# Fitting a two-helix minibinder to a STAS/SEC14 domain

Let's begin with the surface our binder covers. The target is a STAS/SEC14 domain-containing protein from Flavobacteriaceae, and the site has two parts: a stretch of loops, and a neighboring helical face that mixes hydrophobic and polar side chains. Across them lies a 63-residue minibinder.

Here is the target: MRVLLSYDFGNIKVFENYIISVMNEGVTVTSEVNKIINKVIDQYFPNKNFIYIAHRIHSYAVDPAVYTEISQIKNLTGVAVVSANRIALNNAEMEKIFTTKPFEIFYTIEEAVTWANTLNNNNNSTIKK

And here is the starting binder: DDDDDADDAEREALKEELYKEFFELQKAQQEIERYGDPDAEEEYYRLQDEMKDIVEKLERLRQ

Here is the predicted structure of the unmutated complex.
């Protein structure tokens, strides 16, 4: 983890090739929240592809303007949604219709991080473990 | 001139309306989850059915 950024709406953990966002209970993802996230992206990934990992603990609501804004992020190579809640997974499946980016659903953060690392720059210099 | 073509603007306006309806349903589900009692599960699934209807309308707009 490179940076932990804390806000009223939640937190963003910045890693080398991905970010993990956690929204506080009852928060919706608005265009204003997304503008803050875009500033983080511009600061930490100006010339580098990255994966957005949404860690959803509860039901999630996304402002329609955000779907359009996400599609315009050129260096966003994929979106992962992580939830252990089956009801939240059903809603996330429907959200695939709103995005043109690669969109995957996982039960655990570890699965999402593994996926993010395999997508971003296929760098095979990693030591086998 | 070519910017007066209403077809793209009208299609985007309808898409935006459907996205807003979906968003309202998501917010209603958030309230049920936060404050709902056991009987609220039926309302949660009913809202999901409404969301599915919106997805079908959005799929028709892509056709």
């Amino acid at each position: 983890m490179r940076v932990l950024l804390s806000y009223d709406f939640g937190n963003i953990k910045v890693f080398e090739n991905y970010i993990i966002s956690v929204m506080n209970e009852g928060v919706t993802v608005t265009s204003e929240v997304n503008k803050i996230i875009n500033k983080v992206i511009d600061q930490y990934f100006p010339n580098k592809n990255f994966i957005y990992i949404a860690h959803r603990i509860h039901s999630y609501a996304v402002d329609p303007a955000v779907y359009t804004e996400i599609s315009q992020i050129k260096n966003l190579t994929g979106v992962a949604v992580v939830s252990a809640n089956r009801i939240a997974l059903n809603n996330a499946e429907m959200e695939k219709i709103f995005t043109t980016k690669p969109f995957e659903i996982f039960y655990t953060i570890e699965e999402a991080v593994t996926w993010a690392n395999t997508l971003n720059n296929n760098n095979n210099s990693t030591i086998k473990k | 001139d070519d910017d007066d073509d209403a077809d793209d603007a009208e299609r985007e306006a309808l898409k935006e309306e459907l996205y807003k309806e979906f968003f309202e349903l998501q917010k209603a589900q958030q309230e049920i989850e936060r404050y709902g009692d056991p009987d609220a599960e039926e309302e949660y699934y009913r809202l999901q059915d409404e969301m599915k209807d919106i997805v079908e309308k959005l799929e028709r707009l892509r056709q």

The binder's first helix runs over target loop residues T28 and S59 to D63, and reaches P64, N91, M94 and F98. Its second helix follows the target's I87, N91, M94, I97 and F98.

Every structure and binding effect we discuss is computed, and none has been measured. Each trial makes replacements in the best design so far, which I'll call the template.

## F23Y and K52R

Relative to the template, F23Y with K52R leaves the predicted association essentially unaltered. Tyrosine keeps the ring that lies against the target's T28 and A61 to P64, and its hydroxyl finds no hydrogen bond. Arginine only grazes target M94, where lysine rested, while binder Y45 picks up target I87. We keep the template.

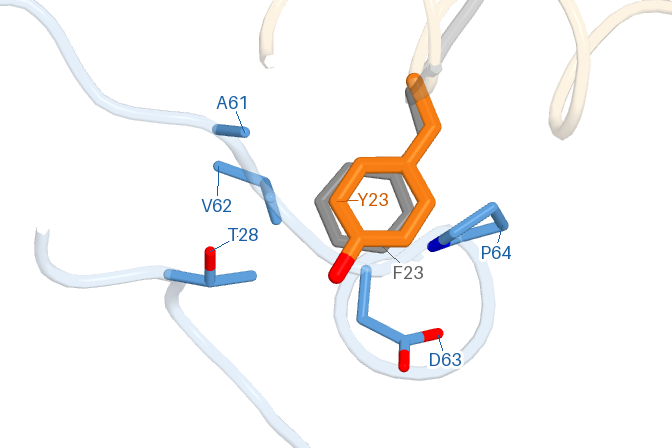
F23Y beside target T28 and A61 to P64, with the old side chain gray, the new one orange and target residues blue. Each close-up shows one of several predicted models, with close polar atoms joined by dashes; a bond that most other predictions lack is treated as absent in the text.

## R34L and M51S

R34L and M51S in the binder, compared with the template, produce looser predicted binding. Originally, R34 brushes the target's E25 and G26, and M51 lies against its M94. Serine may be too short to cover that methionine, but the variant has no reliable pose in which to check. We drop both.

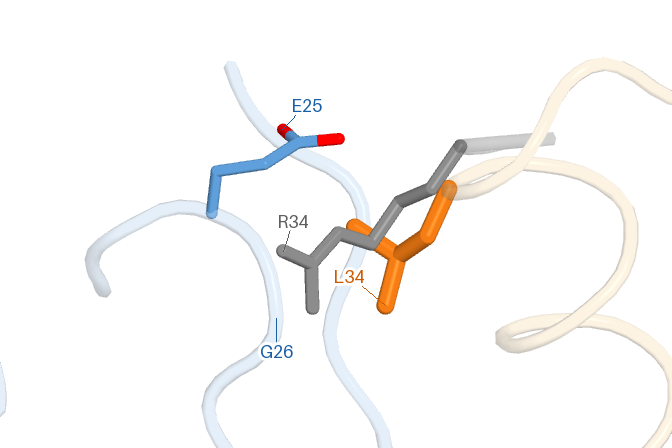
R34L near target E25 and G26.

## Y19R and Q26P

Once Y19R and Q26P are in the sequence, affinity is expected to be lower. The model cannot place this binder with confidence either. Arginine puts a charge where a ring covered target P64 and F98. Proline cannot make glutamine's hydrogen bond to the target's V62 backbone, and it tends to disrupt helices. Either could be responsible, and neither stays.

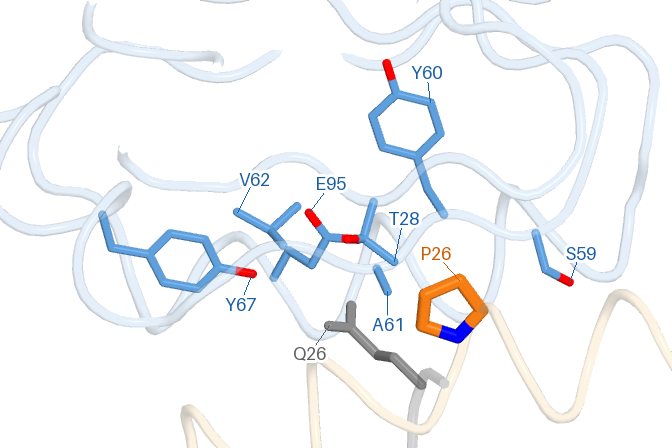
Q26P, laid onto the earlier design's pose, near target A61, V62 and E95.

## Q26S and E33Q

Engineered into the template, Q26S and E33Q preserve predicted binding. Yet serine gives up the hydrogen bond to the target's V62 backbone and scarcely reaches its A61, while Q33 loses glutamate's bonds to target S59. Apparently those bonds add little here, perhaps because polar groups must shed water to form them. The template stands.

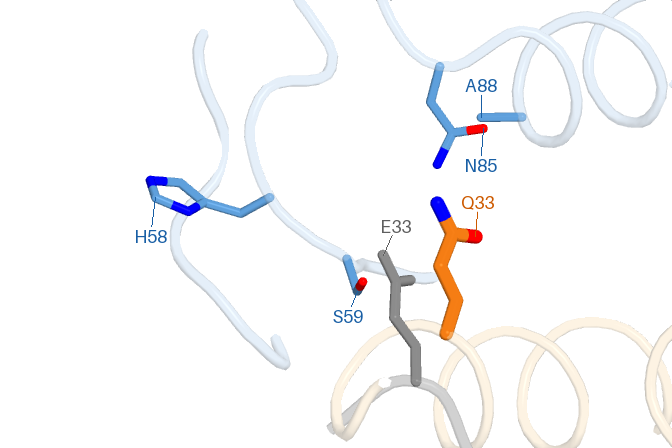
E33Q among target H58, S59, N85 and A88.

## Q26N and Q30V

Relative to the template, Q26N with Q30V greatly strengthens the predicted association. Asparagine, though shorter, still touches target A61 and bonds to the V62 backbone. Valine trades glutamine's hydrogen bonds with the backbone of target V27 and S59 for packing against G26, S59, Y60 and A61. I infer that compact side chains let the helix settle against these loops, though we can't divide the credit. This becomes our template.

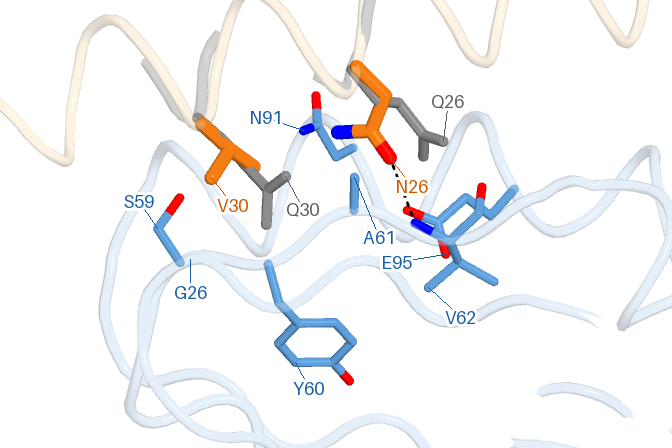
Q30V and Q26N with target G26, S59 to V62, N91 and E95.

## L58Y and R62M

L58Y and R62M in the binder, compared with the template, give looser modelled binding. Tyrosine touches target I97 and F98 as leucine did, and methionine takes over arginine's contact with I97. Farther away, binder N26 loses its hydrogen bond to target V62. The larger ring may shift the binder, but the local contacts don't explain the decline. We discard both.

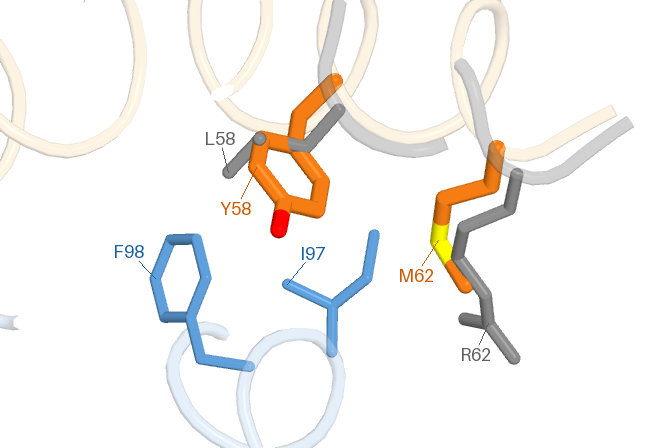
L58Y and R62M beside target I97 and F98.

## F22W and E33Q

With F22W and E33Q in the sequence, predicted affinity is higher. Tryptophan spreads a broader ring over target P64, E95 and F98, although phenylalanine's contact with M94 is missing in this model. Q33 loosens its hold on target S59, and binder E59 meets target I97. The larger ring is an appealing explanation, but neither replacement is tested alone. Both go forward.

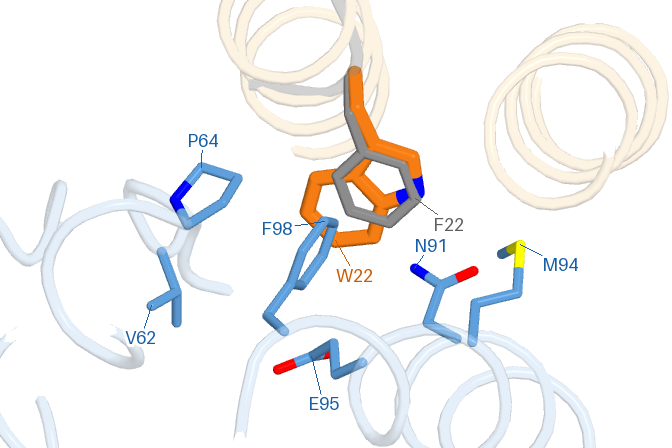
F22W among target P64, M94, E95 and F98.

## D3I and Y44A

Engineered into the template, D3I and Y44A tighten predicted binding. Position 3 sits in a loop and makes no lasting target contact with either residue. Alanine surrenders tyrosine's packing on target I87 and its hydrogen bond to N91, while binder Y45 gains target R86. Removing the ring may let the second helix sit differently, but the contacts offer no clear explanation. Both join the template.

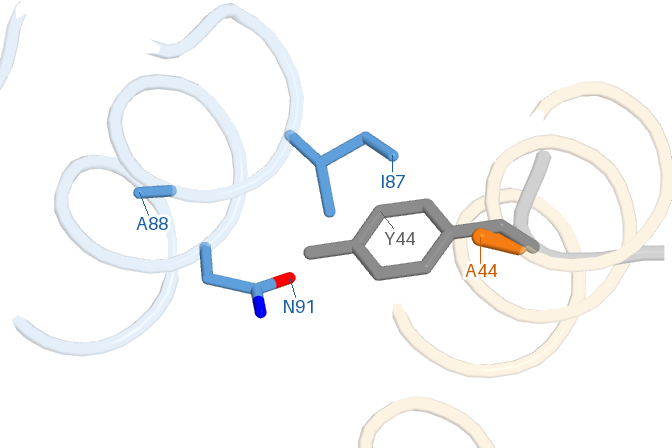
Y44A near target I87, A88 and N91.

## E10Q and K52W

Relative to the template, E10Q with K52W makes no real difference to the predicted association. Position 10 stays clear of the target. Tryptophan keeps lysine's contact with target M94 and adds E93, while binder K27 loses target T28. So extra bulk brings no evident reward here, and we adopt neither.

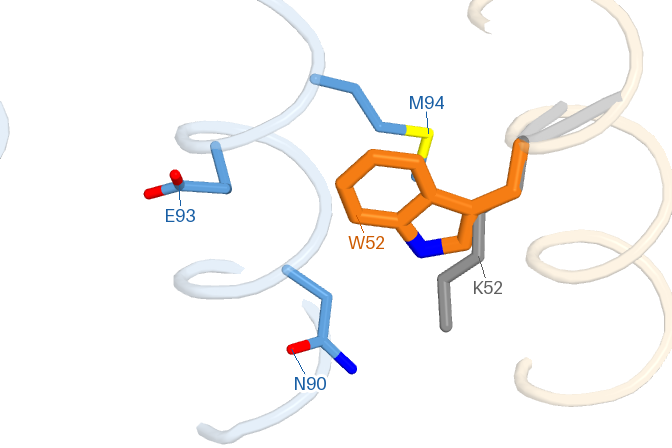
K52W beside target N90, E93 and M94.

## N26D and V30R

N26D and V30R in the binder, compared with the template, produce looser computed binding. Aspartate keeps the bond to the target's V62 backbone, but brings a negative charge close to its E95. Arginine retains target S59 to A61 and loses G26. Repulsion and a poorer fit against the loops are both plausible, and we keep the template.

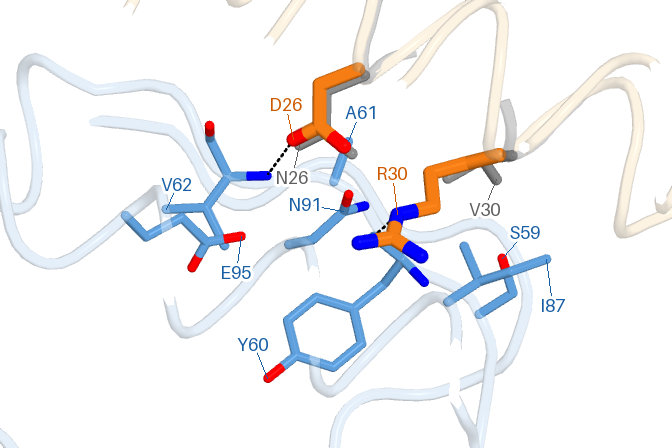
V30R and N26D with target S59 to V62 and E95.

## A44M and Y45N

Once A44M and Y45N are in place, affinity is predicted to be about the same. Methionine packs against target I87, which alanine only skimmed, while asparagine gives up tyrosine's contacts with R86 and I87. Binder Q48 also loses some contact with target I87 and N90. Gains and losses may cancel, and neither replacement is kept.

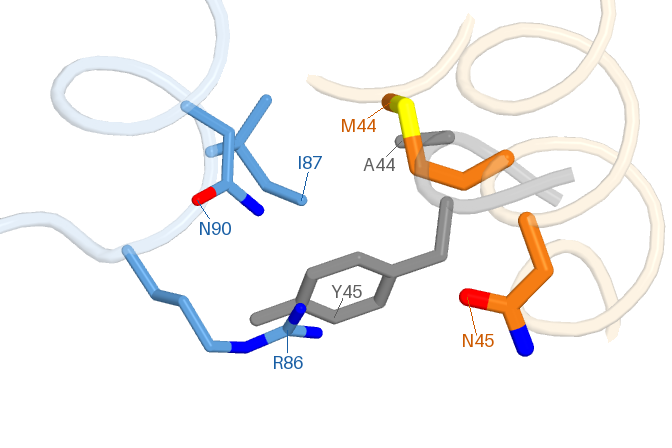
Y45N and A44M near target R86, I87 and N90.

## E41M and M51N

Engineered into the template, E41M and M51N maintain modelled binding. Position 41 only brushes target I87 with either side chain. Asparagine still reaches target M94, so position 51 apparently need not be hydrophobic, which cautions us against blaming polarity for the earlier serine result. The template is unchanged.

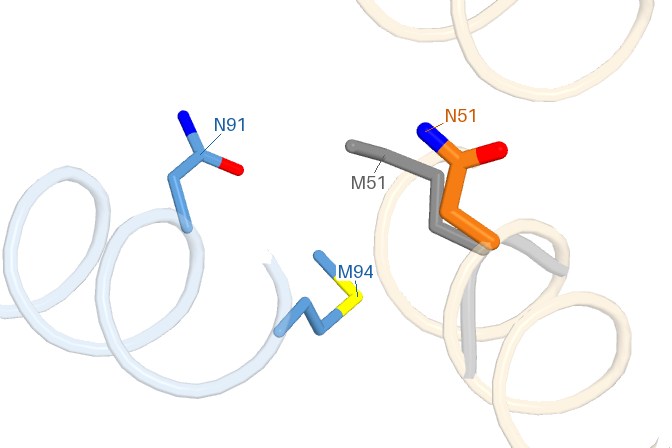
M51N beside target N91 and M94.

## Q29S and L58P

Relative to the template, Q29S with L58P greatly weakens the predicted association. Serine loses glutamine's hydrogen bond to target N91, and binder N26 switches from target V62 to N91. Proline loses leucine's contact with target I97, and binder R62 lets go of I97 too. That suggests a distorted second helix, though both replacements may contribute. We leave them behind.

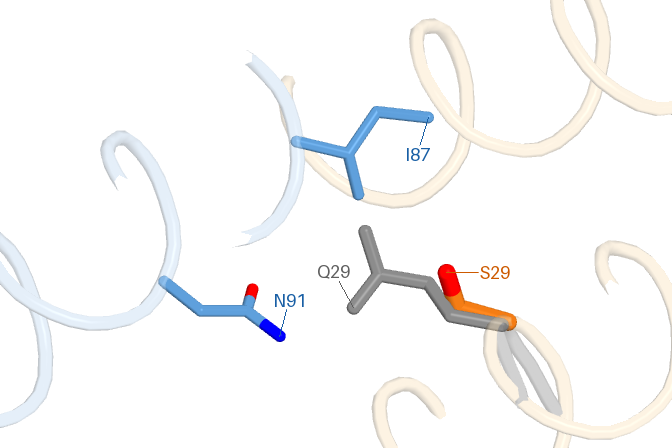
Q29S near target I87 and N91.

## D1N and Y45D

D1N and Y45D in the binder, compared with the template, yield equivalent predicted binding. Position 1 has no stable contact before or after. Aspartate exchanges tyrosine's packing on target R86 and I87 for a salt bridge with R86. The charges are well matched, but water may screen the attraction. We stay with the template.

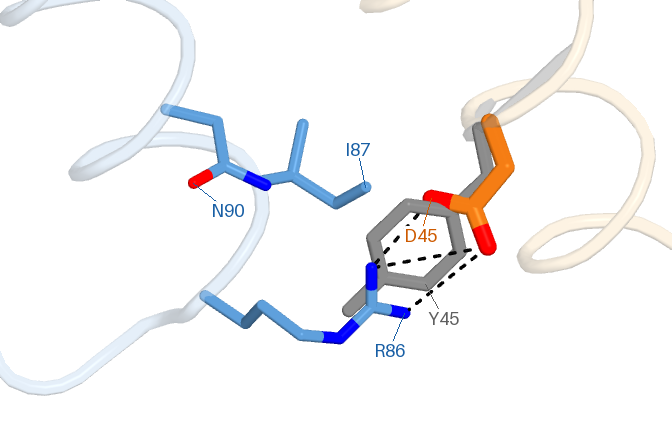
Y45D with target R86, I87 and N90.

## F23Q and R62L

With F23Q and R62L in the sequence, expected affinity is lower. Glutamine keeps target D63 and P64 but loses T28 and V62, suggesting that a ring covers these loops better, as the tolerated tyrosine would also imply. Leucine still touches target I97, although binder L58 no longer does. The cost could lie in either helix, and we keep neither replacement.

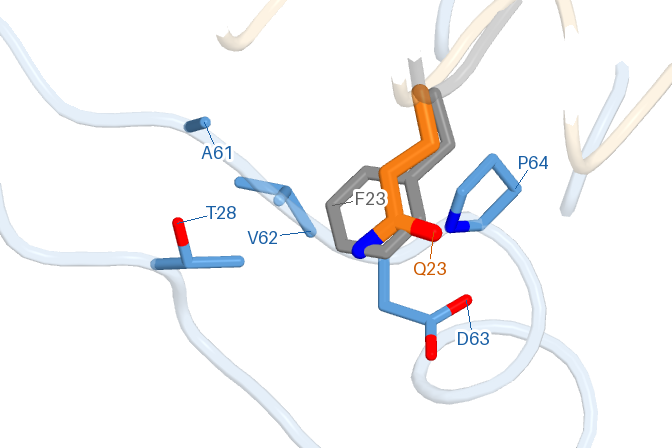
F23Q against target T28 and A61 to P64.

## E41Q and E59P

Engineered into the template, E41Q and E59P loosen predicted binding. Position 41 remains on the fringe of target I87. Proline removes glutamate's contact with target I97 and takes a backbone hydrogen-bond donor out of the helix, so it is my likelier suspect. The template stays.

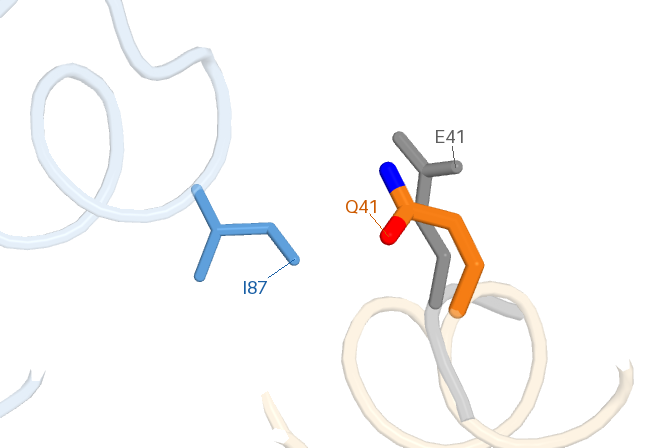
E41Q near target I87.

## W22L and V55N

Relative to the template, W22L with V55N sharply weakens the modelled association. Tryptophan spans target P64, M94, E95 and F98 in the template, whereas leucine reaches only F98. Asparagine still touches target M94 and I97, but sets a polar amide against them in place of valine. Both plausibly erode the hydrophobic center of the interface, and both are dropped.

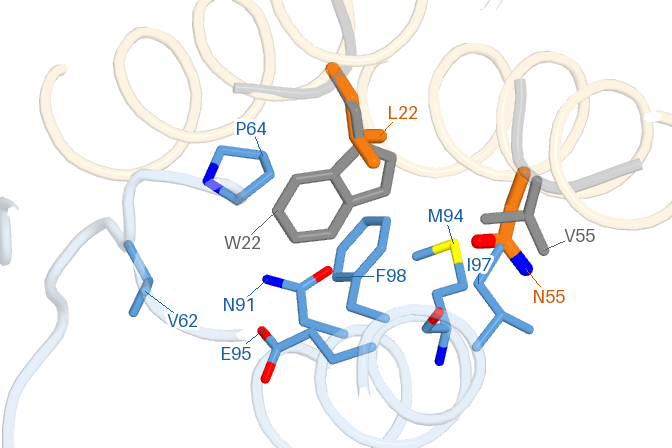
W22L and V55N with target P64, M94, E95, I97 and F98.

## K27F and Q33R

K27F and Q33R in the binder, compared with the template, produce much looser predicted binding. Phenylalanine only grazes target T28, where lysine packed. Arginine keeps a hydrogen bond to target S59 and adds one to N85. Meanwhile, binder W22, N26 and V30 lose contacts with target P64, V62 and G26, respectively. The bulkier pair may push the first helix out of place, and we retain the template.

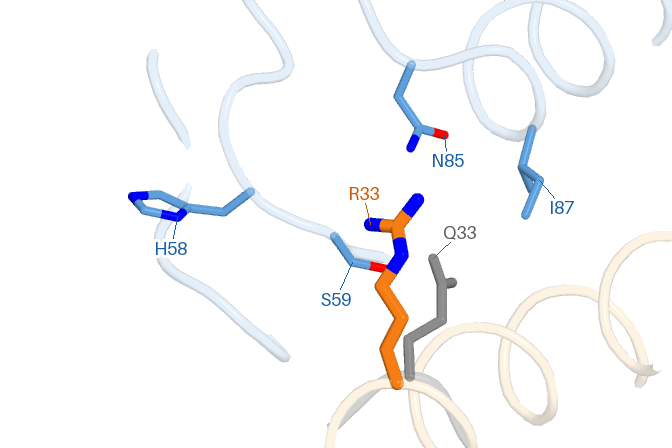
Q33R among target H58, S59, N85 and I87.

## What this target wants

Our best design carries D3I, F22W, Q26N, Q30V, E33Q and Y44A. It is predicted to bind far better than the start, with a confidently modelled interface.

Here is its sequence: DDIDDADDAEREALKEELYKEWFELNKAQVEIQRYGDPDAEEEAYRLQDEMKDIVEKLERLRQ

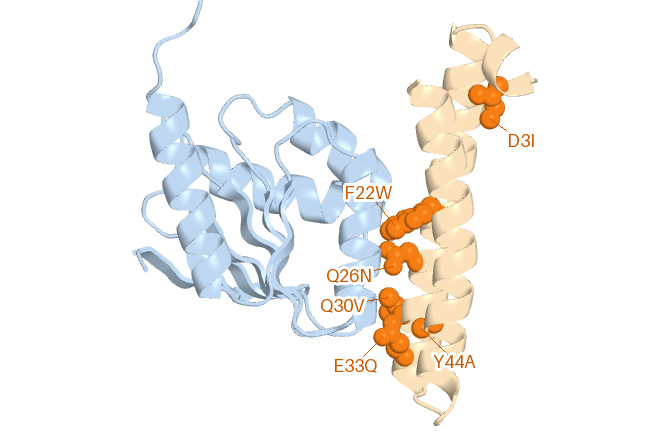
The final complex, with the target pale blue, the binder pale orange and side chains that differ from the start as orange spheres.

Remember that the replacements come in pairs, so lessons about single positions are inferences. On the first helix, the predictions favor aromatic rings at 19, 22 and 23, covering the target's P64, F98 and adjacent loops, with tryptophan at 22. They favor a compact, neutral hydrogen-bonding residue at 26 for the target's V62 backbone, and a small hydrophobic one at 30 against G26 and S59 to A61. Glutamines at 29 and 33 reach target N91 and S59.

On the second helix, they favor keeping V55 and L58 against the target's M94 and I97 patch, with E59 and R62 alongside and Q48 bonding to target N90 and N91. Alanine suffices at 44, and positions 41, 45, 51 and 52 accept some variety.

Finally, the predictions argue against prolines in either helix, a negative charge near target E95, bulky additions at 27, 30 and 33, and smaller or more polar substitutes at 22, 23 and 55. They favor a close fit to the loops and good cover for the hydrophobic patch over simply adding hydrogen bonds or salt bridges.